The target is a DUF2795 domain-containing protein from Micromonospora.

Target sequence: MATLVRQATPTSAHPPPTRAEKTLMTVTRTELAVHVEAAFTTGPATRDRILAHAAGSHARPEIIAVLQALPDKPYPTIRNLWYELGHVPIGS

Starting minibinder sequence: SSLRDKRVIKRLLKNIDRQIRLIDKNGLPKSAKKLAKLAKKLLKAVAKDPKKAKKLAKNKLVKDLYVDDKMSAEDLANTAITMFAVVRRAAQ

This is the structural model for those sequences.
Amino acid sequence: MATLVRQATPTSAHPPPTRAEKTLMTVTRTELAVHVEAAFTTGPATRDRILAHAAGSHARPEIIAVLQALPDKPYPTIRNLWYELGHVPIGS
Amino acid sequence: SSLRDKRVIKRLLKNIDRQIRLIDKNGLPKSAKKLAKLAKKLLKAVAKDPKKAKKLAKNKLVKDLYVDDKMSAEDLANTAITMFAVVRRAAQ
């Protein structure tokens, strides 16, 4: 007796976000820069120092999450930071 | 999205113009207005005149930015984003 196991896969249909919702959720380098550039005014910055500046400027949780995912190493300049964030869209 | 995308550049230019108006309204330093105008010139130059873009990126108003002759168009655009972030922070 061969029993065909039919597994009911739940259909997950996520409507695409609206333009306004996408903008609110999407992290961009333009927004990140507002929160992090000051961390480099005295020289190199660690990930923790970048996070401290972002928290101090009231960065939203999505910004904090992107910064928390950074490699835990010193960043000699903000250019080094941008190299790690090449996957993040530029934005407006 | 790449800063070579003209639509991204157009949106960034509109945001820079808005920030210039806010600088005047909020009574912020004229050096922030000068930096915003420089970032505007840099963004315009990135796609059209790479030699001009490299000269603009070396401006002393943005310390420790980018004396490397090997800077890509993306490096120059990230420089403009960083300059814009300094302006936005000053406007807050």
């Amino acid at each position: 007796m061969a029993t065909l196991v039919r597994q009911a896969t739940p259909t997950s249909a996520h409507p695409p976000p609206t333009r306004a919702e996408k903008t609110l959720m999407t992290v961009t380098r333009t927004e990140l820069a507002v929160h992090v550039e000051a961390a480099f005014t005295t020289g190199p910055a660690t990930r923790d120092r970048i996070l401290a500046h972002a928290a101090g400027s009231h960065a939203r949780p999505e910004i904090i999450a992107v910064l928390q995912a950074l490699p835990d190493k010193p960043y000699p300049t903000i250019r080094n930071l941008w190299y790690e964030l090449g996957h993040v869209p530029i934005g407006s | 999205s790449s800063l070579r995308d003209k639509r991204v550049i157009k949106r960034l230019l509109k945001n820079i113009d808005r920030q210039i108006r806010l600088i005047d309204k909020n009574g912020l330093p004229k050096s922030a207005k000068k930096l915003a105008k420089l970032a505007k010139k840099l963004l315009k130059a990135v796609a059209k005149d790479p030699k001009k873009a490299k000269k603009l990126a070396k401006n002393k108003l943005v310390k420790d930015l980018y004396v490397d002759d090997k800077m890509s168009a993306e490096d120059l655009a990230n420089t403009a984003i960083t300059m814009f972030a300094v302006v936005r922070r000053a406007a807050q």

Nothing here is measured in a lab: structures and outcomes alike are computed predictions.

Is the mutant with L28V and L61Q predicted to be the better binder? Neither binder residue, Leu28 in a loop or Leu61 in helix 4, steadily touches the target.

Yes, it is predicted better and becomes the parent for further edits. The new residues make no steady contact either, so the effect may be indirect. Binder Asp64, Ala77 and Ile81 gain packing on target Thr77, Ile90 and Trp82, respectively, while Ile81 leaves Ile90 and binder Asn15 loses its hydrogen bond to target Ser92.

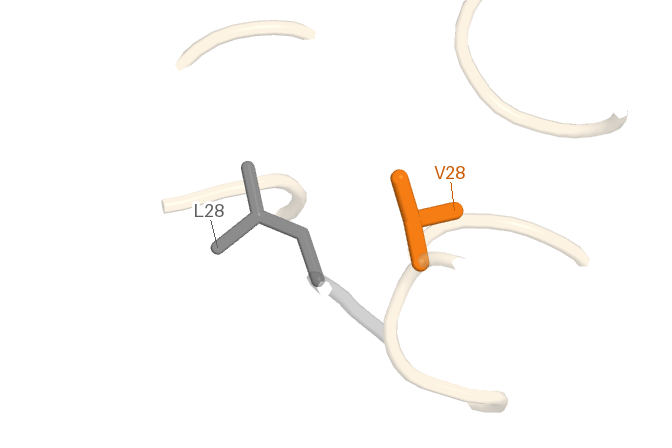
L28V, with the old side chain gray and the new orange; target residues, blue in other close-ups, are too distant to draw. These views use one predicted model apiece and draw its polar contacts as dashes; a bond that most other predictions lack is treated as absent in the text.

What would you expect from D75H with I81F? In binder helix 5, Asp75 hydrogen-bonds to target Tyr83, and Ile81 rests against target Arg29, Thr30 and Trp82.

Expect much weaker binding. No reliable pose emerges, but histidine removes a negative charge near target Arg79, and phenylalanine may be too bulky for the isoleucine's place.

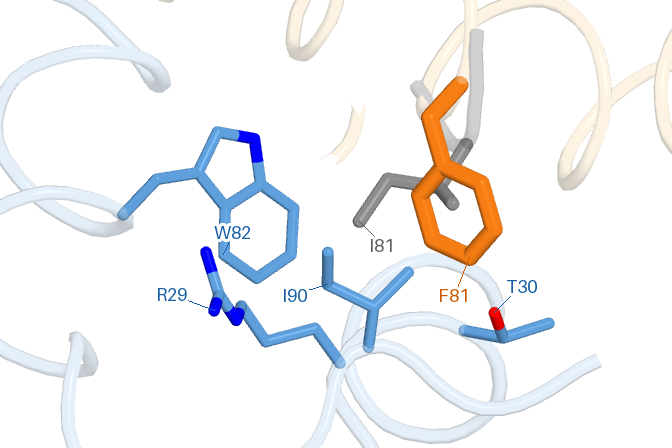
I81F, overlaid on the parent's pose, with target Arg29, Thr30, Trp82 and Ile90.

Which way does predicted affinity move with D64N and A85Y? Binder Asp64, in helix 4, touches target Thr77, and Ala85, in helix 5, lies against target Ala33 and Glu37.

Sharply downward, and the binder's placement becomes uncertain. Alanine lets helices approach closely, so a tyrosine may wedge them apart, though D64N could contribute.

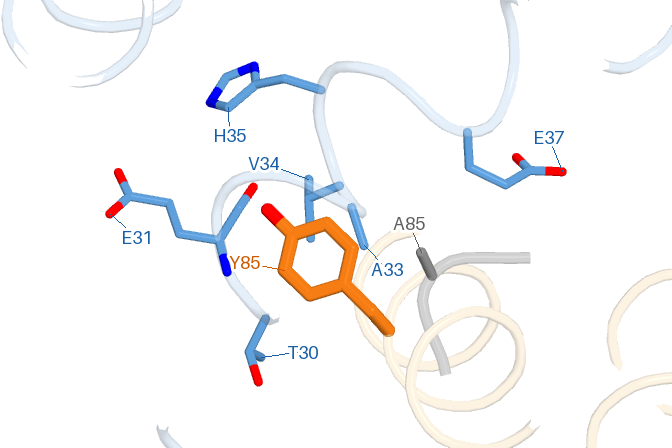
A85Y, overlaid on the parent's pose, with target Ala33, Val34 and Glu37.

Do D75K, N78M and A85H make a better, worse or equivalent binder? Along binder helix 5, Asp75 bonds to target Tyr83, Asn78 hydrogen-bonds to target Arg29 and touches Trp82, and Ala85 meets target Ala33 and Glu37.

A far worse binder is predicted, with no dependable pose. Lysine may repel target Arg79, methionine lacks asparagine's hydrogen-bonding amide, and histidine may crowd the alanine's site.

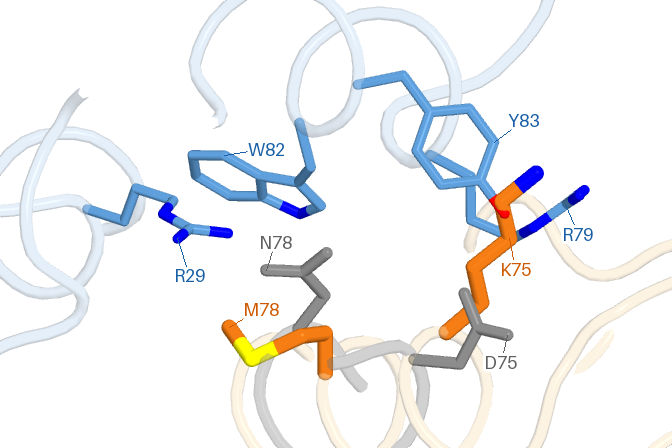
N78M and D75K, overlaid on the parent's pose, with target Arg29, Arg79, Trp82 and Tyr83.

What are D64L, A77S and T82I likely to do to binding? Binder Asp64 touches target Thr77. In helix 5, binder Ala77 meets target Ile90, while binder Thr82 contacts target Ile78 and hydrogen-bonds to target Trp82.

They are predicted to diminish it greatly. The pose is unresolved, but isoleucine cannot supply threonine's hydrogen bond, and serine may suit the nonpolar Ile90 less well than alanine.

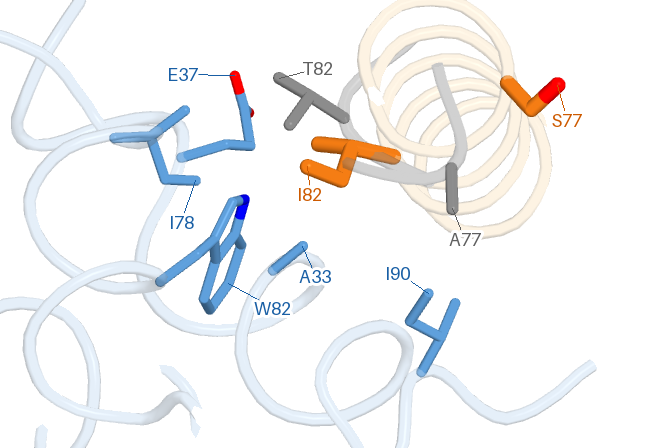
T82I and A77S with target Ile78, Trp82 and Ile90.

Is the N15R, R89Y mutant predicted to beat the parent? Binder Asn15, in helix 1, grazes target Ser92. Binder Arg89, in helix 5, forms a salt bridge with target Glu37 and touches Ala38.

No, it is predicted far worse and cannot be placed with confidence. Losing the charge pair with Glu37 is a plausible cause, although the edits are not separated.

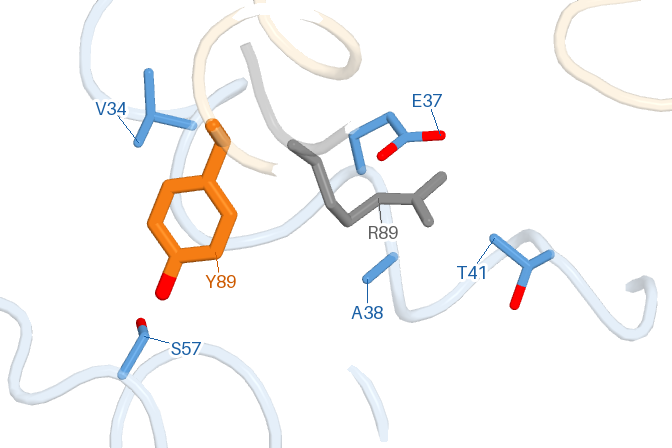
R89Y, overlaid on the parent's pose, with target Val34, Glu37, Ala38 and Thr41.

What would you expect from N15T, I81D and R88Y? Binder Asn15 and Arg88 (helix 5) only brush target Ser92 and Val34, respectively, whereas Ile81 sits against target Arg29, Thr30 and Trp82.

Expect far weaker binding, with no trustworthy pose. Aspartate might in principle pair with Arg29, but exchanging hydrophobic packing beside Trp82 for a charge probably costs more. The other edits may add to the loss.

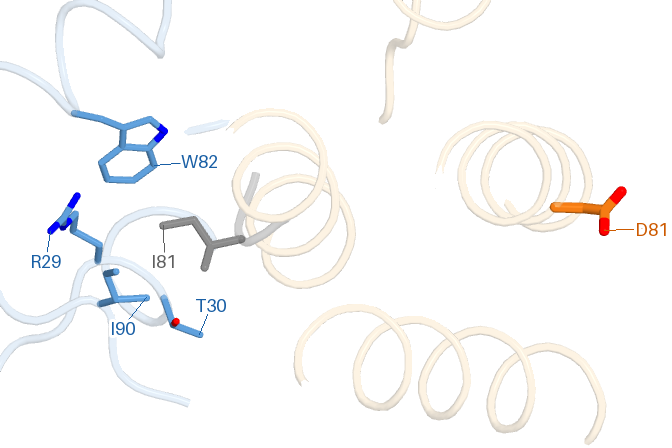
I81D, overlaid on the parent's pose, with target Arg29, Thr30, Trp82 and Ile90.

Where does predicted affinity go with E74Q, N78V and I81Y? These binder helix 5 residues all meet target Arg29: Glu74 by a salt bridge, Asn78 by a hydrogen bond and Ile81 by packing. The last two also touch target Trp82.

Steeply downward. The modelled complex is too uncertain to read, but the edits probably deprive Arg29 of polar partners while pushing a large ring against it.

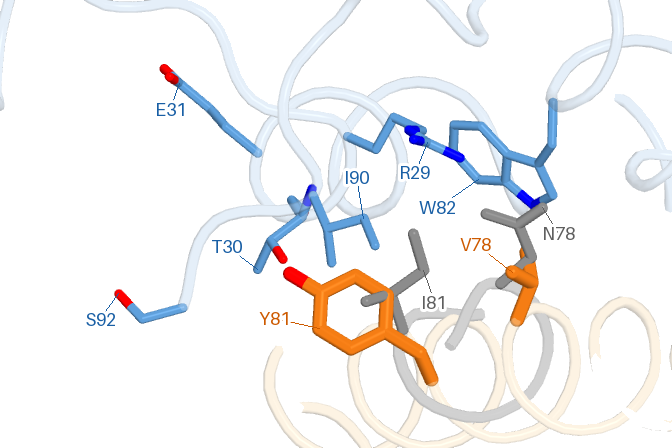
I81Y and N78V, overlaid on the parent's pose, with target Arg29, Thr30, Trp82 and Ile90.

Evaluate L38K, A47S and T82D: better, worse or equivalent? Binder Leu38 and Ala47, in helix 2, have no steady target contact. Binder Thr82 touches target Ile78 and hydrogen-bonds to target Trp82.

A far better binder is predicted, and this mutant becomes the parent. Binder Asp82 keeps both of threonine's contacts and adds a salt bridge with target Arg79. Binder Lys38 grazes target Ser92, and Ser47 makes no lasting contact. The pose shifts: binder Ser31 hydrogen-bonds to the backbone of target Gly91, and binder Leu35 and Asn59 reach target Ser92 and Thr41, respectively, while binder Asp64 and Val67 leave target Thr77 and Arg79. A short acidic side chain serving both Arg79 and Trp82 is an appealing explanation, but the gain belongs to the edits together.

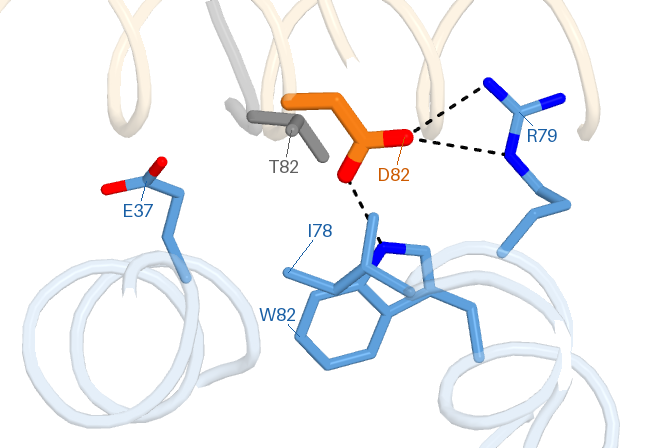
T82D with target Glu37, Ile78, Arg79 and Trp82.

What are K38L and K60P likely to do? Binder Lys38 lightly touches target Ser92. Binder Lys60, in helix 4, shares a backbone-to-backbone hydrogen bond with target Thr41 and leans on Thr42.

They are predicted to weaken binding severely, leaving no clear pose. Proline lacks a backbone NH and restricts the chain, so it may disturb the pairing with Thr41. Restoring Leu38 may also matter.

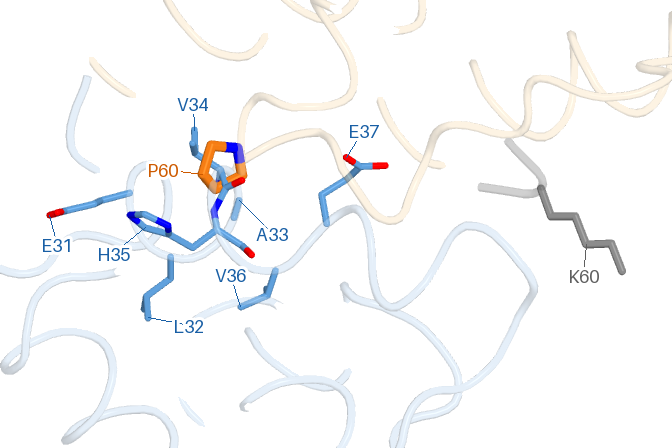
K60P, overlaid on the parent's pose, with target Glu31 through Glu37.

Are N78W, F84N and A85L predicted to improve the binder? In helix 5, Asn78 hydrogen-bonds to target Arg29 and touches Arg79 and Trp82. Binder Phe84 covers target Thr30, and Ala85 meets target Ala33 and Glu37.

No, the prediction is far worse, without a credible pose. Tryptophan and leucine may overfill closely packed sites, while asparagine offers less surface to Thr30.

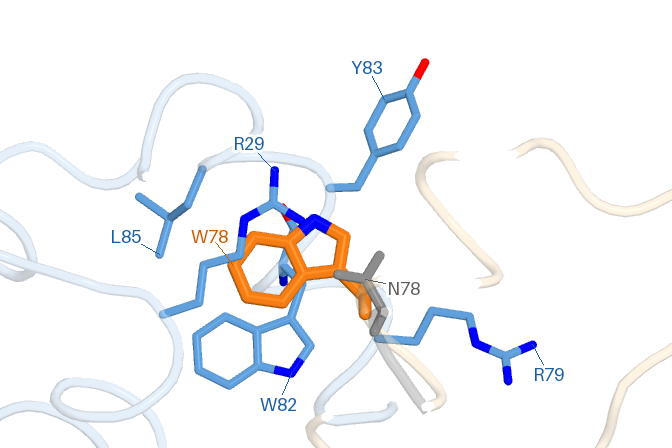
N78W with target Arg29, Arg79, Trp82 and Tyr83.

What would you expect from S31H, K60N and T79D? Binder Ser31, in helix 2, and Lys60 bond to the backbones of target Gly91 and Thr41, respectively. Binder Thr79, in helix 5, hydrogen-bonds to target Arg79.

Expect much weaker binding. Binder Asp79 gains a salt bridge with Arg79, but the binder shifts, leaving His31 without a steady partner and Asn60 just brushing target Thr30. Binder Leu35 and Phe84 also lose their packing. The added charge pair apparently cannot offset these losses.

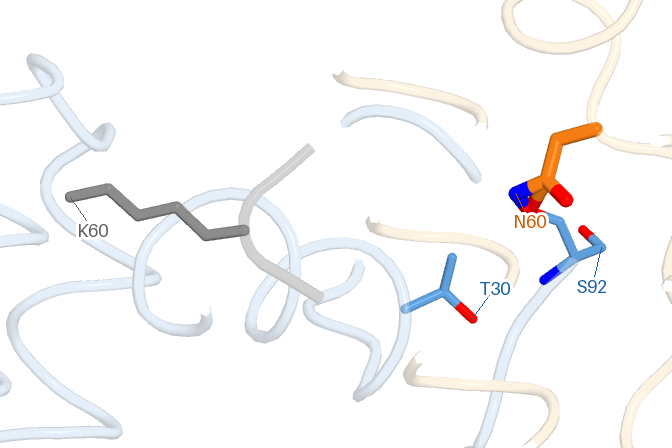
K60N, with the parent overlaid on the mutant's pose, beside target Thr30 and Ser92.

Which way does predicted affinity move with L3F, N15K and K60P? Binder Leu3 and Asn15, in helix 1, have no steady target contact in this parent, while Lys60 holds target Thr41 and Thr42.

Far downward. Binder Phe3 and Lys15 remain unengaged. Pro60 touches Thr41 without the backbone hydrogen bond, and binder Asn59 loses its packing there. This suggests that the bond matters, although K60P again comes with other edits.

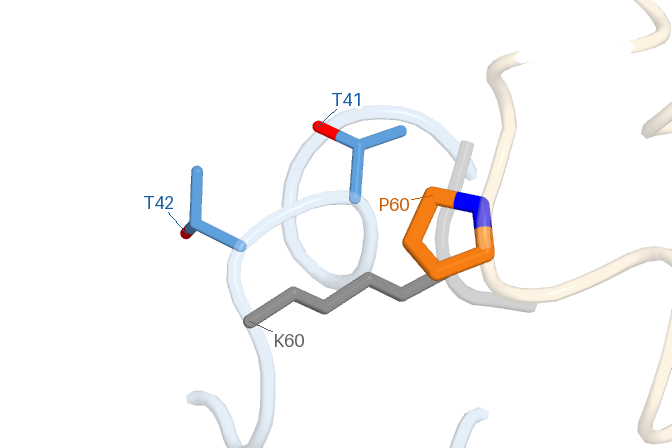
K60P with target Thr41 and Thr42.

Is a binder with S31L, N59H and F84N better, worse or equivalent? Binder Ser31 bonds to target Gly91, loop residue Asn59 hydrogen-bonds to target Glu37 and touches Thr41, and Phe84 covers target Thr30.

It is predicted worse. Binder Leu31 trades the hydrogen bond for packing along target Ile90 to Ser92, His59 keeps asparagine's contacts and adds target Phe40, and Asn84 leaves Thr30. Binder Lys60 gains packing, but Leu35 loses target Ser92 and Gln61 loses its hydrogen bonds to target Glu37. The extra packing seems not to repay what is lost.

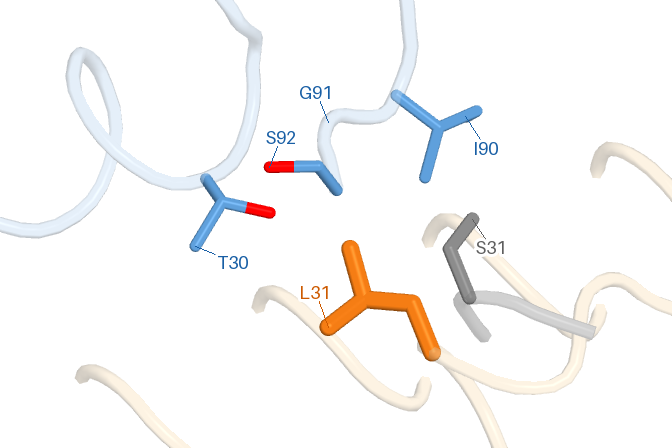
S31L with target Thr30, Ile90, Gly91 and Ser92.

What are L35H, N59Y and Q61W likely to do? Binder Leu35, in helix 2, touches target Ser92, and Asn59 meets target Glu37 and Thr41. Binder Gln61 hydrogen-bonds to Glu37's backbone and side chain and rests on target Phe40.

They are predicted to diminish binding greatly. Binder His35 adds a hydrogen bond to target Thr30, and Tyr59 keeps asparagine's contacts. Trp61 lies against target Phe40 and Ile78 but no longer bonds to Glu37. Larger rings may also displace helix 5, since binder Ile81 and Phe84 lose target Trp82 and Thr30.

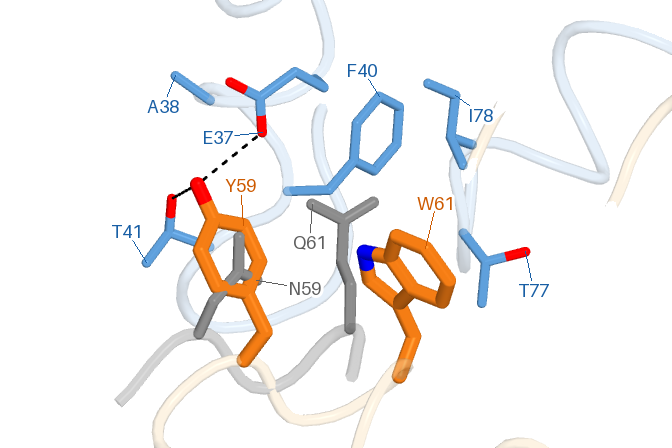
Q61W and N59Y with target Glu37, Phe40, Thr41 and Ile78.

Is the mutant with N59I, V86R and R88L predicted to bind better? Binder Asn59 bonds to target Glu37 and touches Thr41. In helix 5, Val86 and Arg88 contact target Glu37 and Val34, respectively.

No, it is predicted far worse. Binder Arg86 and Leu88 keep the old packing, with no salt bridge from Arg86. The pose moves, Ile59 disengages, and binder Ser31 and Lys60 lose their bonds to the target backbone. Position 59 may need a hydrogen-bond donor.

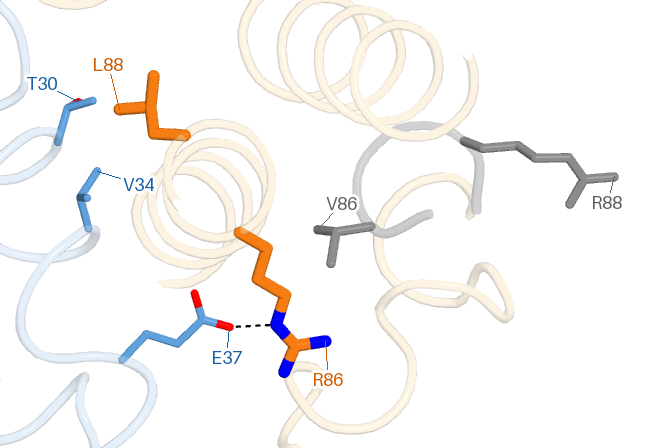
R88L and V86R, with the parent overlaid on the mutant's pose, beside target Thr30, Val34 and Glu37.

What would you expect from N59S, Q61I and R88L? Binder Asn59 and Gln61 both hydrogen-bond to target Glu37, and Arg88 lies against target Val34.

Expect far weaker binding. The binder shifts, none of the new residues holds a steady contact, and its Asp82 leaves target Ile78. Serine may be too short to reach Glu37, and isoleucine's side chain cannot hydrogen-bond.

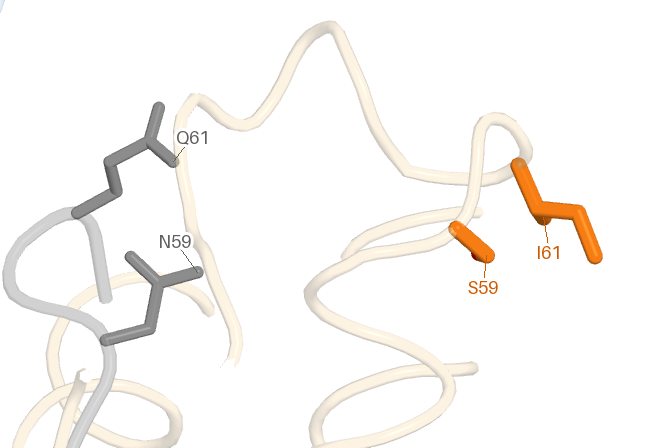
Q61I and N59S, with the parent overlaid on the mutant's pose and no target residue near enough to draw.

Where does predicted affinity go with D82I and F84T? Binder Asp82 engages target Ile78, Arg79 and Trp82, and Phe84 covers target Thr30.

Sharply downward. Binder Ile82 touches Ile78 and Arg79 but forfeits the salt bridge and hydrogen bond, while Thr84 loses Thr30. Binder Asp64 gains a backbone hydrogen bond to Arg79, yet Asp75 loses its bond to target Tyr83. Both mutants with Ile82 fare badly, suggesting a polar preference there, though neither isolates it.

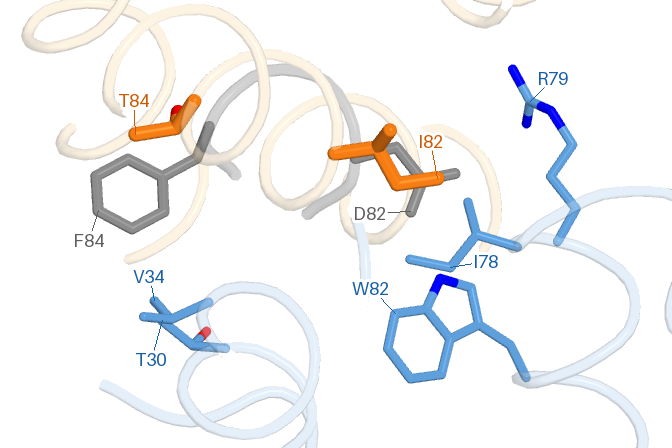
D82I and F84T with target Thr30, Ile78, Arg79 and Trp82.

Evaluate P29L, I81R and R88K: better, worse or equivalent? Binder Pro29, in a loop, touches target Ile90. Binder Ile81 nestles among target Arg29, Trp82 and Ile90, and Arg88 meets target Val34.

A far worse binder is predicted, with no reliable placement. Arginine at 81 would bring a positive charge beside Arg29, and removing proline may loosen the loop.

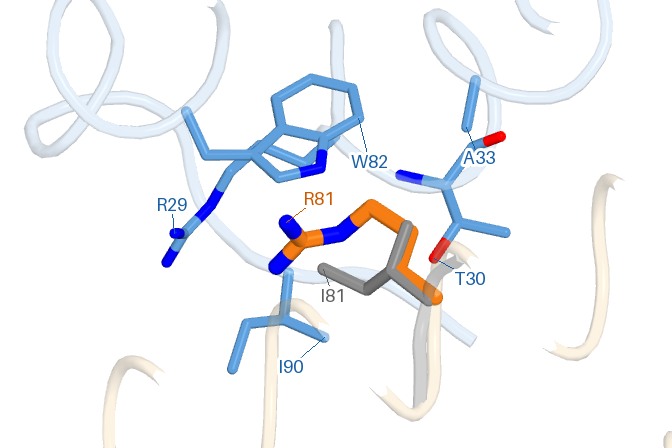
I81R, overlaid on the parent's pose, with target Arg29, Trp82 and Ile90.

The best design overall, predicted to bind far better than the start, carries L28V, L61Q, L38K, A47S and T82D: SSLRDKRVIKRLLKNIDRQIRLIDKNGVPKSAKKLAKKAKKLLKAVSKDPKKAKKLAKNKQVKDLYVDDKMSAEDLANTAIDMFAVVRRAAQ

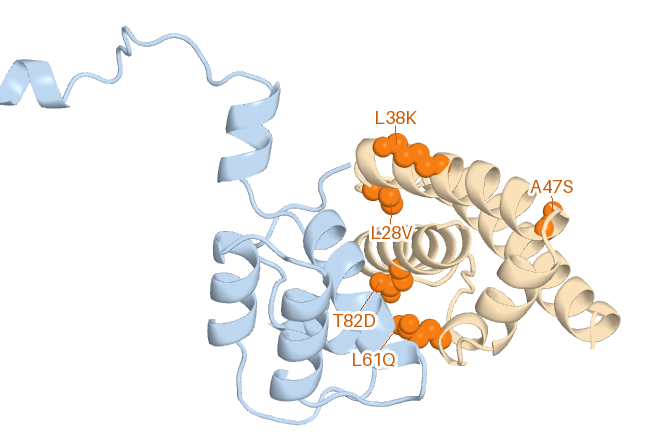
The final complex, with the target pale blue, the binder pale orange and side chains that differ from the start as orange spheres.

The predictions favor a binder whose helix 5 matches the target's charges: acidic Asp75 and Asp82 facing target Arg79, with hydrogen bonds to target Tyr83 and Trp82, and basic Arg89 facing target Glu37. Along that helix they favor polar Asn78 for target Arg29, aliphatic Ile81 against target Trp82 and Ile90, aromatic Phe84 over target Thr30, and small Ala85 beside target Ala33.

Outside that helix, they favor hydrogen-bond donors at binder positions 59 and 61 that reach target Glu37, a backbone at 60 that can pair with target Thr41, and binder Pro29, Ser31 and Leu35 along the target's Ile90 to Ser92 tail.

Because every mutant combines edits, these preferences remain inferences. The predictions argue against rings or charges at binder position 81, bulk at 85, hydrophobic replacements at 59, 61, 78 or 82, proline at 60, and giving up the charges at 75 and 89.